Designing a nanobody against the 4Fe-4S-binding domain of NfuA

The starting design was a nanobody modelled against a largely helical surface on the 4Fe-4S-binding domain of NfuA, an Fe-S cluster biogenesis protein from Synergistales.

Target sequence: MNVMDSVNQLVESRIRPALQSHGGDIAVVSFDEDTGVLSASLQGACGTCPFAQETLRMQVEAVLKEQIPQVLSVVRV

Starting binder: EVQLVESGGGLVQPGGSLRLSCAASGSISGIIGKAWYRQAPGKGRELVAGIFSNGGTLYADSVKGRFTISRDNAKNTLYLQMNSLRPEDTAVYYCAFLARGAGLFDMFEYWGQGTLVTVSS

Folding the sequences together gives this model.
């Protein structure tokens, strides 16, 4: 199973349902295997609060890194 | 329930300094970040500075190098040191504590009532 398959599985089974339960969402855009950077669109319950948005990115990043070692960081696009 | 009370606002001349304080009271658990926002007349509320639980900080470009966010976890107090103040910094400043909610990625903010900062000659 490649990294993107693992990312999509984790996103669909755990991350997206959690975000959607509070009015948010996530869309995976790309993964750069050379840098370990995952690009994703993130929306949370406080969708316009920059501090909350960065906190959300950090939390989503932590979940992905814990389960998928090849993911080194997540950036919002 | 957490209550946040800002203090330290007032009238100051351009180039002056103010230090804002935000005291938290009540039962405080699950706080994952703290921030200062401001709202100028006729404008939306904007982030000024934030500090995450790991100590990392985030500043609006308009205040970098002039404002410093800090915290005293023992006193449950958040600070904003504002130097080289400009008329454009005139706003009501709000303290916000970001709390973890019940579910994964669930979070919500506690807000203070605000303190007015007026920068005018």
């Amino acid at each position: 199973m490649n990294v993107m398959d693992s990312v999509n599985q984790l996103v669909e089974s755990r991350i997206r349902p959690a975000l959607q339960s509070h009015g948010g969402d996530i869309a995976v855009v790309s993964f750069d295997e050379d840098t370990g950077v995952l690009s994703a669109s993130l929306q949370g319950a406080c969708g316009t609060c920059p501090f909350a948005q960065e906190t959300l990115r950090m939390q989503v990043e932590a979940v992905l890194k814990e389960q998928i070692p090849q993911v080194l960081s997540v950036v919002r696009v | 329930e957490v209550q946040l009370v800002e203090s330290g606002g007032g009238l100051v001349q351009p180039g002056g300094s103010l230090r804002l304080s935000c005291a938290a009271s009540g039962s405080i658990s699950g706080i994952i970040g703290k921030a200062w926002y401001r709202q100028a007349p006729g404008k939306g509320r904007e982030l000024v500075a934030g500090i995450f639980s790991n100590g990392g900080t985030l500043y609006a470009d308009s205040v970098k190098g002039r404002f410093t966010i800090s915290r005293d976890n023992a006193k449950n107090t958040l600070y904003l040191q504002m130097n080289s103040l400009r008329p454009e910094d005139t706003a009501v400043y709000y303290c916000a504590f970001l709390a973890r909610g019940a579910g994964l990625f669930d979070m919500f903010e506690y807000w203070g009532q605000g303190t007015l900062v007026t920068v005018s000659s």

Numbering runs sequentially along each chain rather than by an antibody scheme. All structures and binding effects were computed, and none was measured.

In the binder's CDR3, Phe105 lay against target Ile15, Ala18, Leu19, Leu56, Gln59, Val60 and Val63. Beside it, Leu104 met target Ala18, Asp106 met target His22, and Met107 met target Thr55 and Leu56. Binder Ala35, Leu47, Phe52 and Leu98 gathered around target Phe51. Each mutant was made from, and compared with, the incumbent, the best design so far.

G50R+F105V pushed predicted binding sharply downward, and no reliable pose emerged. Binder Gly50 had only grazed target Phe51, whereas Phe105 had covered a broad, mostly hydrophobic patch. Arginine may have crowded the first site, or valine may have underfilled the second.

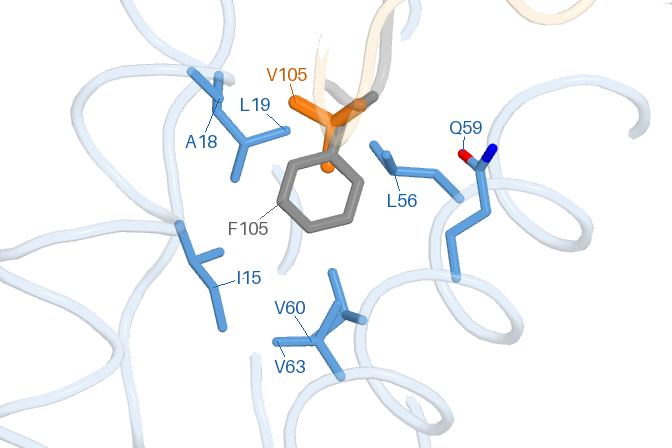
F105V beside target Ile15, Leu19, Leu56 and Val60, with the old side chain gray, the new one orange and target residues blue. Only one of the repeated predictions is pictured each time, with dashes for its possible hydrogen bonds; the text follows the consensus of the predictions, so the two can differ.

Our calculations indicated that F52G was about neutral toward complex formation, so the incumbent stayed. The binder's ring had rested on target Phe51, Glu54 and Met58, while glycine just brushed Phe51. Binder Ala35 and Leu98 also lost packing, but binder Tyr37 gained hydrogen bonds to the backbone of target Thr48 and Cys49. This rearrangement may have offset the losses.

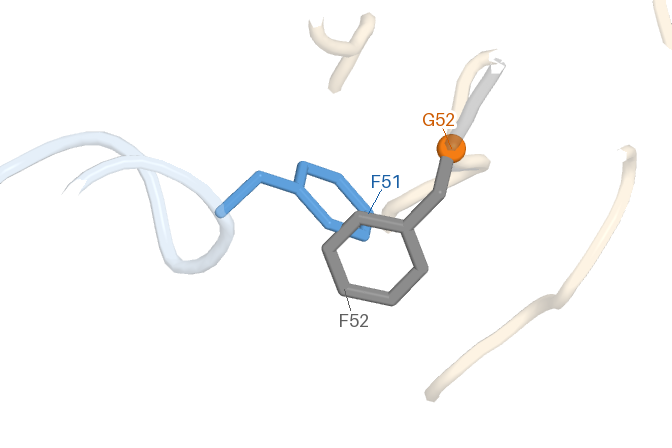
F52G near target Phe51, with the old binder laid onto the new pose.

The F52E+M107A mutant lost much of its predicted affinity and could not be placed with confidence. Glutamate put a negative charge where the ring had met target Glu54, and alanine removed most of the side chain lying on target Thr55 and Leu56. Either could have been responsible.

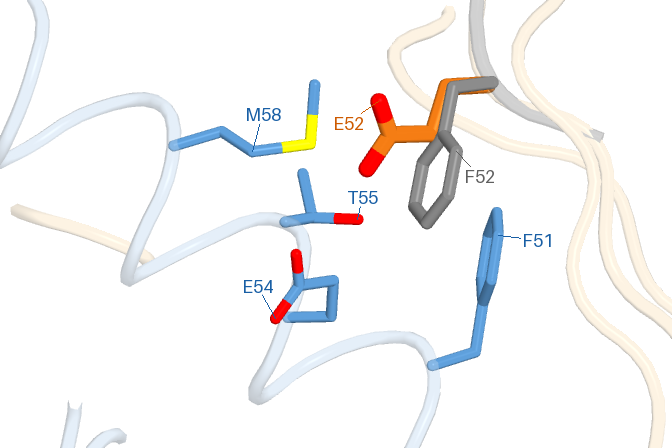
F52E near target Phe51, Glu54 and Met58, with the mutant laid onto the earlier design's pose.

G103L was evaluated for its effect on binding, and the prediction was neutral. Leucine leaned on target His22, which glycine had scarcely reached. The added contact brought no evident benefit, and the incumbent kept its glycine.

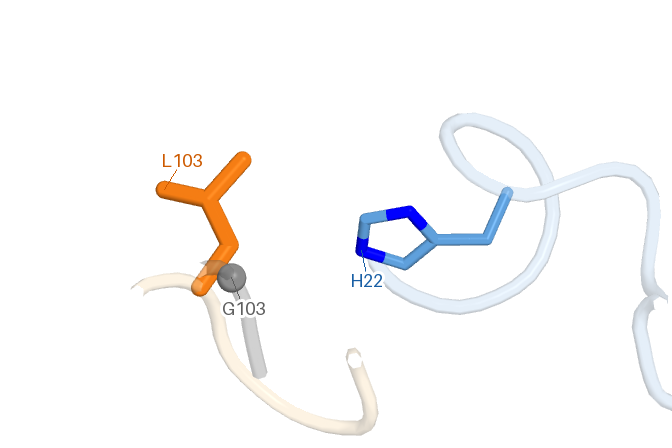
G103L beside target His22.

L104F moved modelled binding downward and left the pose uncertain. Leucine had rested on target Ala18, and a larger, rigid ring may have fitted poorly against that helix.

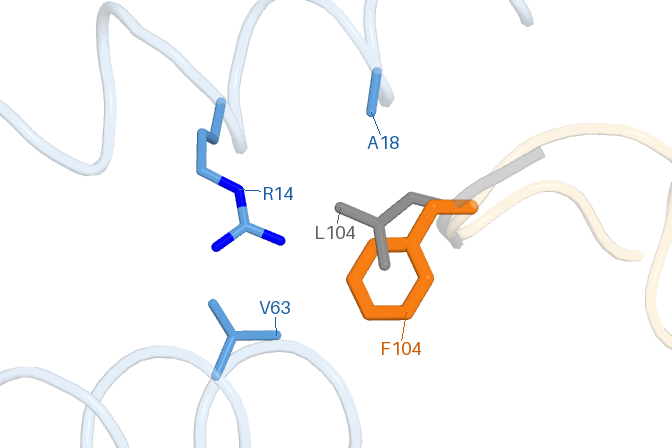
L104F near target Arg14, Ala18 and Val63.

Our calculations indicated that F105N strongly disfavored complex formation, with no dependable pose. Here the replacement at 105 stood alone. Asparagine is small and polar, so it probably could neither cover target Ile15, Leu19, Leu56 and Val60 nor find hydrogen-bond partners among those side chains.

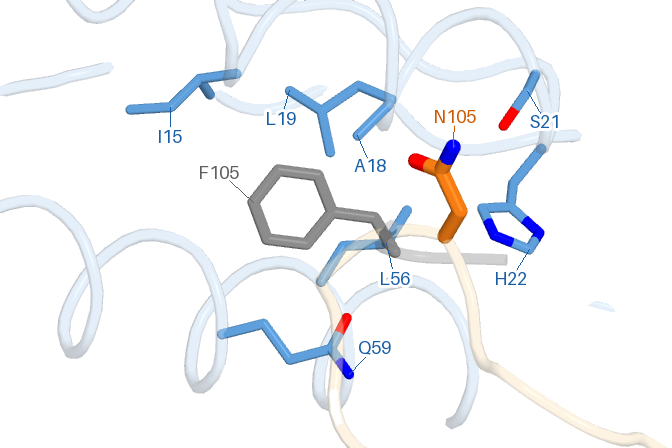
F105N near target Ile15, Ala18, Leu19 and Leu56.

The L104V mutant roughly kept its predicted affinity and was not adopted. Valine touched target Ala18 as leucine had. Taken with L104F, this suggested that a modest aliphatic side chain suited the position better than a large ring.

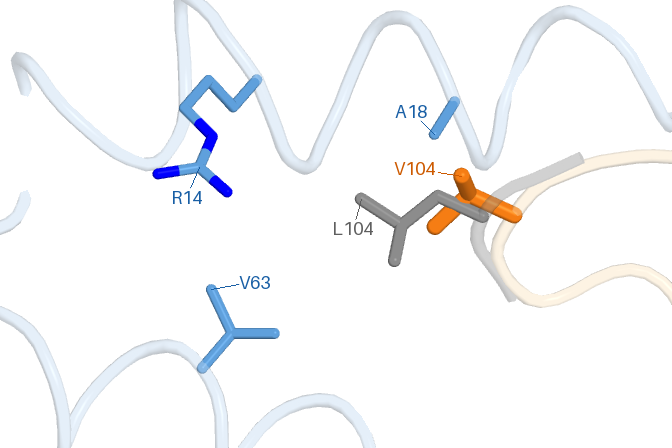
L104V near target Arg14, Ala18 and Val63.

For G50S+L98F, the computed effect on binding was unfavorable, and the model settled on no clear pose. Binder Leu98 had fitted against target Phe51, Ala52 and Thr55, with binder Gly50 also near Phe51. Both replacements added bulk around that ring, so crowding was plausible, though neither could be singled out.

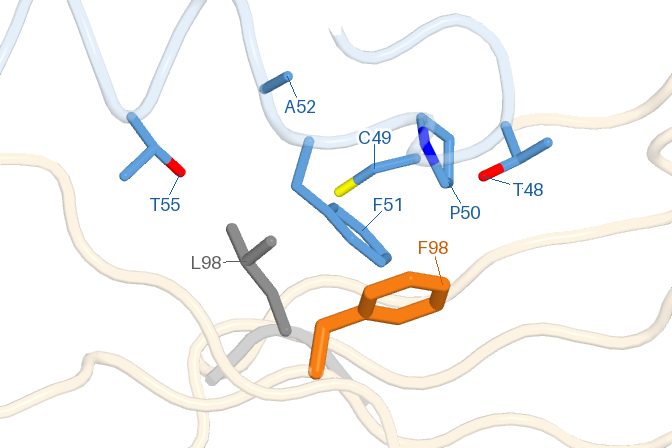
L98F near target Phe51, Ala52 and Thr55.

E109R pushed predicted binding upward, and this mutant became the incumbent. Glutamate had skimmed target Cys46 and Cys49, and arginine skimmed Cys49 and Ala52. Elsewhere, binder Leu58 settled on target Pro50 and Phe51, while binder Leu47 left Pro50 and Leu98 left Ala52. The target is acidic overall, so reversing the charge may have helped, but no salt bridge appeared to explain the gain.

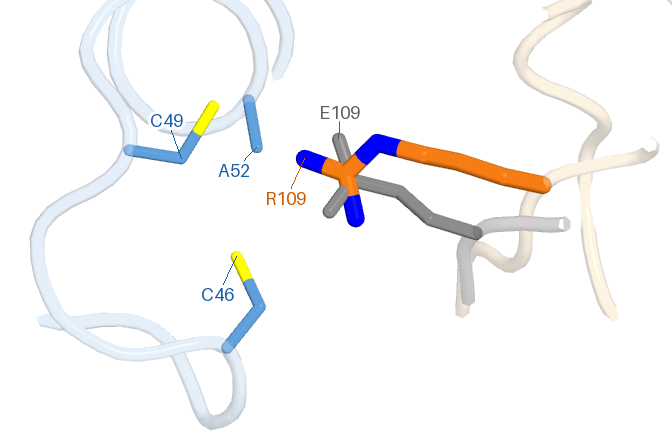
E109R near target Cys46, Cys49 and Ala52.

Our calculations indicated that L104K+D106Q heavily disfavored complex formation, and the pose became unreliable. Lysine replaced the hydrophobic contact on target Ala18 with a charged side chain, possibly too near target Arg14. Glutamine removed the binder's negative charge beside target His22. Their effects could not be separated.

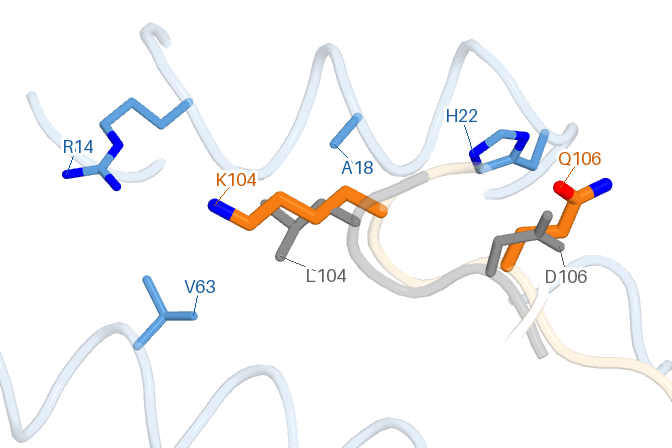
L104K+D106Q near target Arg14, Ala18 and His22.

The L104R+F105I mutant suffered a large loss of predicted affinity and had no convincing pose. Arginine brought a positive charge to the position facing target Ala18. Isoleucine kept 105 hydrophobic, but may have lacked the ring's reach across the patch from target Ile15 to Val63.

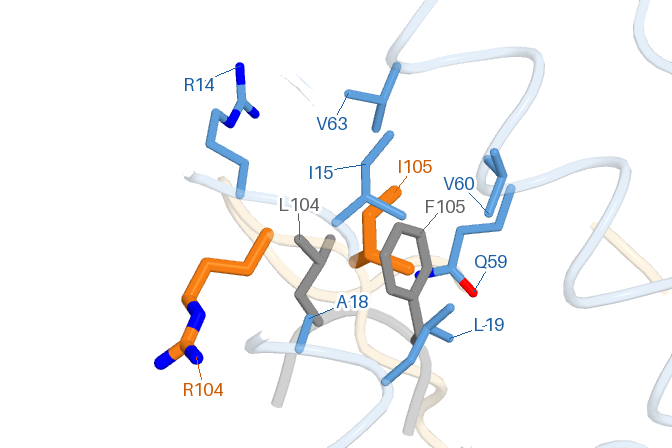
L104R+F105I near target Arg14, Ile15, Ala18, Leu19 and Val63.

The computed verdict on I51W+F105Y was strongly unfavorable, again without a trustworthy pose. Tyrosine kept the ring but added a hydroxyl, which is costly to bury among hydrophobic side chains. However, binder Ile51 had hardly met target Phe51, and a bulky tryptophan there could instead have disturbed the nanobody's own packing.

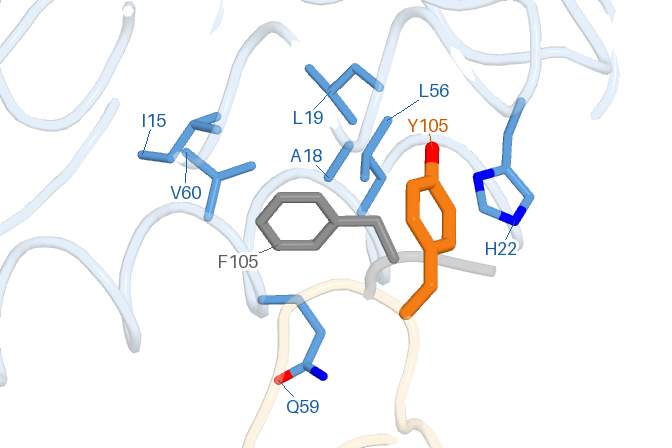
F105Y near target Ile15, Leu19, Leu56 and Val60.

I32L+R109Y raised modelled binding, and both replacements were carried forward. In CDR1, leucine kept isoleucine's contact with target Thr55 and also reached target Gln59, which gained a hydrogen bond from binder Arg100. Tyrosine lightly touched target Phe51 and Ala52, in place of arginine's Cys49 and Ala52. Credit could not be divided, but a positive charge at 109 was apparently not required.

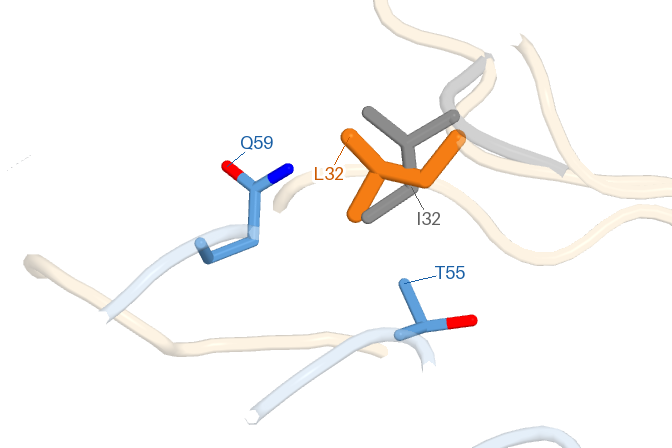
I32L beside target Thr55 and Gln59.

Our calculations indicated that F52N+D106L strongly disfavored complex formation. Asparagine kept the contact with target Met58 but gave up Phe51 and Glu54. Leucine still met target His22, though without aspartate's polar character, and binder Arg100 lost its hydrogen bond to target Gln59. Any of these changes could have contributed.

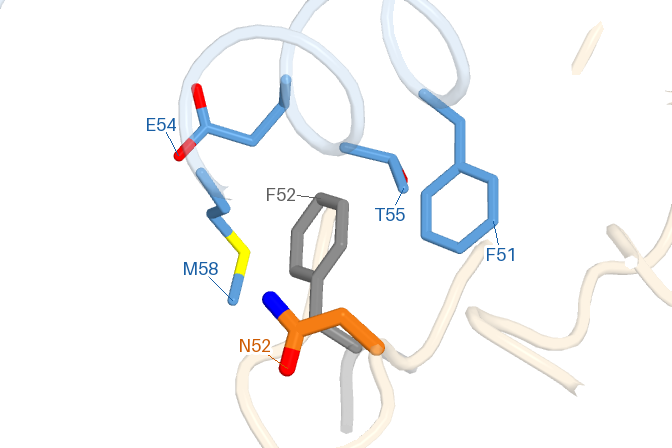
F52N near target Phe51, Glu54, Thr55 and Met58.

The F52H mutant lost predicted affinity. Yet histidine kept the contacts with target Phe51, Glu54 and Met58 and added a hydrogen bond to Thr55, while binder Leu47 regained target Pro50. The contacts did not explain the loss. Since glycine had been tolerated, burying a polar group here may have cost more than having no side chain.

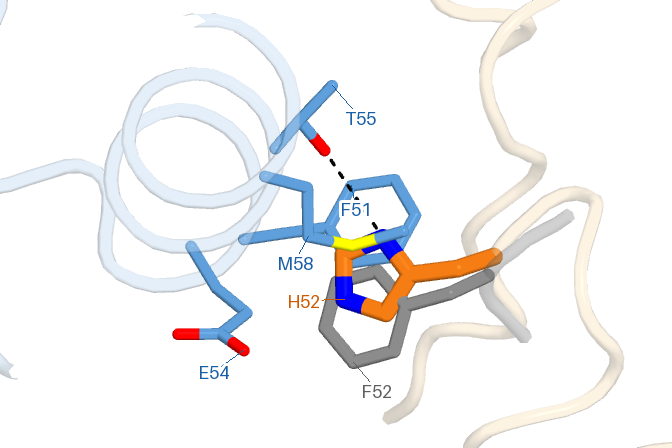
F52H among target Phe51, Glu54, Thr55 and Met58.

L98I+Y109E was evaluated next, and the predicted effect on binding was unfavorable. Isoleucine, which branches closer to the backbone than leucine, held target Phe51 but let go of Ala52 and Thr55. Glutamate made no lasting contact where tyrosine had brushed the target, and it restored the charge whose removal had earlier seemed helpful. Both may have mattered.

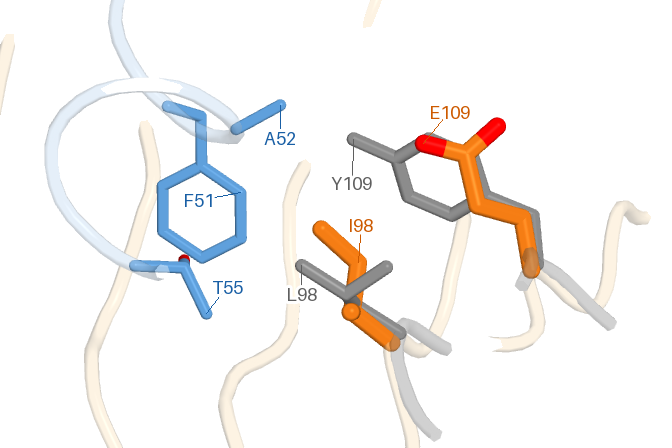
L98I+Y109E near target Phe51, Ala52 and Thr55.

G33S pushed predicted binding upward and was kept in the new incumbent. Glycine had been only loosely near target Phe51, whereas serine sat against the ring and hydrogen-bonded to target Thr55. Binder Asn54 also came onto target Met58, and binder Tyr109 onto Phe51. A small hydroxyl-bearing side chain seemed to fill spare room while finding a polar partner.

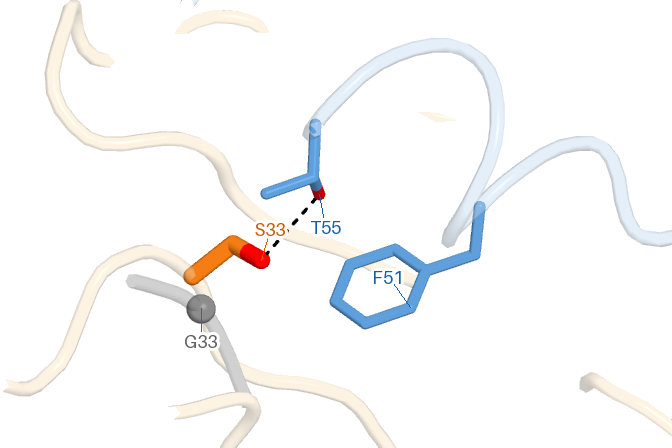
G33S beside target Phe51 and Thr55.

Our calculations indicated that A35P+L98I disfavored complex formation. Proline met target Phe51 as alanine had, but isoleucine again lost target Ala52 and Thr55. Binder Leu58 also left target Pro50, and Tyr109 came off Phe51. The repeated loss cast suspicion on L98I, although it was never tested alone and proline might have strained the backbone.

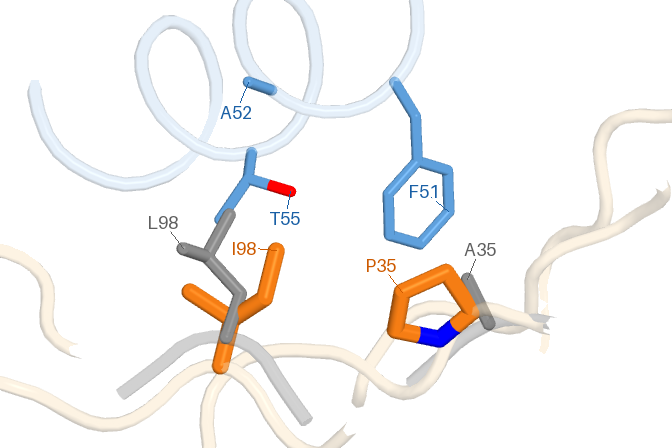
A35P+L98I near target Phe51, Ala52 and Thr55.

The best design overall carried I32L+G33S+E109Y relative to the start. Its predicted binding was far better than that of the starting design, and its interface was modelled with confidence.

Final binder: EVQLVESGGGLVQPGGSLRLSCAASGSISGILSKAWYRQAPGKGRELVAGIFSNGGTLYADSVKGRFTISRDNAKNTLYLQMNSLRPEDTAVYYCAFLARGAGLFDMFYYWGQGTLVTVSS

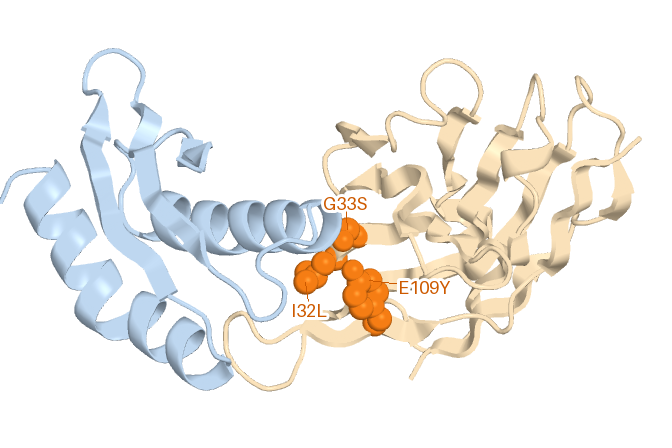
The whole final complex, with the target pale blue, the binder pale orange and side chains that differ from the start as orange spheres.

The predictions favored a binder that covered two hydrophobic features of this target. The patch around target Ile15, Leu19, Leu56 and Val60 was best served by binder Phe105, flanked by leucine or valine at 104, with Asp106 and Met107 retained. Target Phe51 was best surrounded by binder Ala35, Leu47, Phe52, Leu58, Leu98 and Tyr109. Between these features, the favored design placed a small hydrogen-bonding serine at 33 against target Thr55, with binder Leu32 and Arg100 reaching target Gln59.

The predictions argued against asparagine at binder position 105, a large ring at 104, histidine at 52 and glutamate at 109. Other replacements at 105, other polar residues at 52, positive charge at 104 and changes at 50, 98 or 106 also fared poorly, but only in pairs, so those warnings were less certain. Extra contacts alone did not ensure better predicted binding, and the size and polarity of a side chain also had to suit the surface it faced.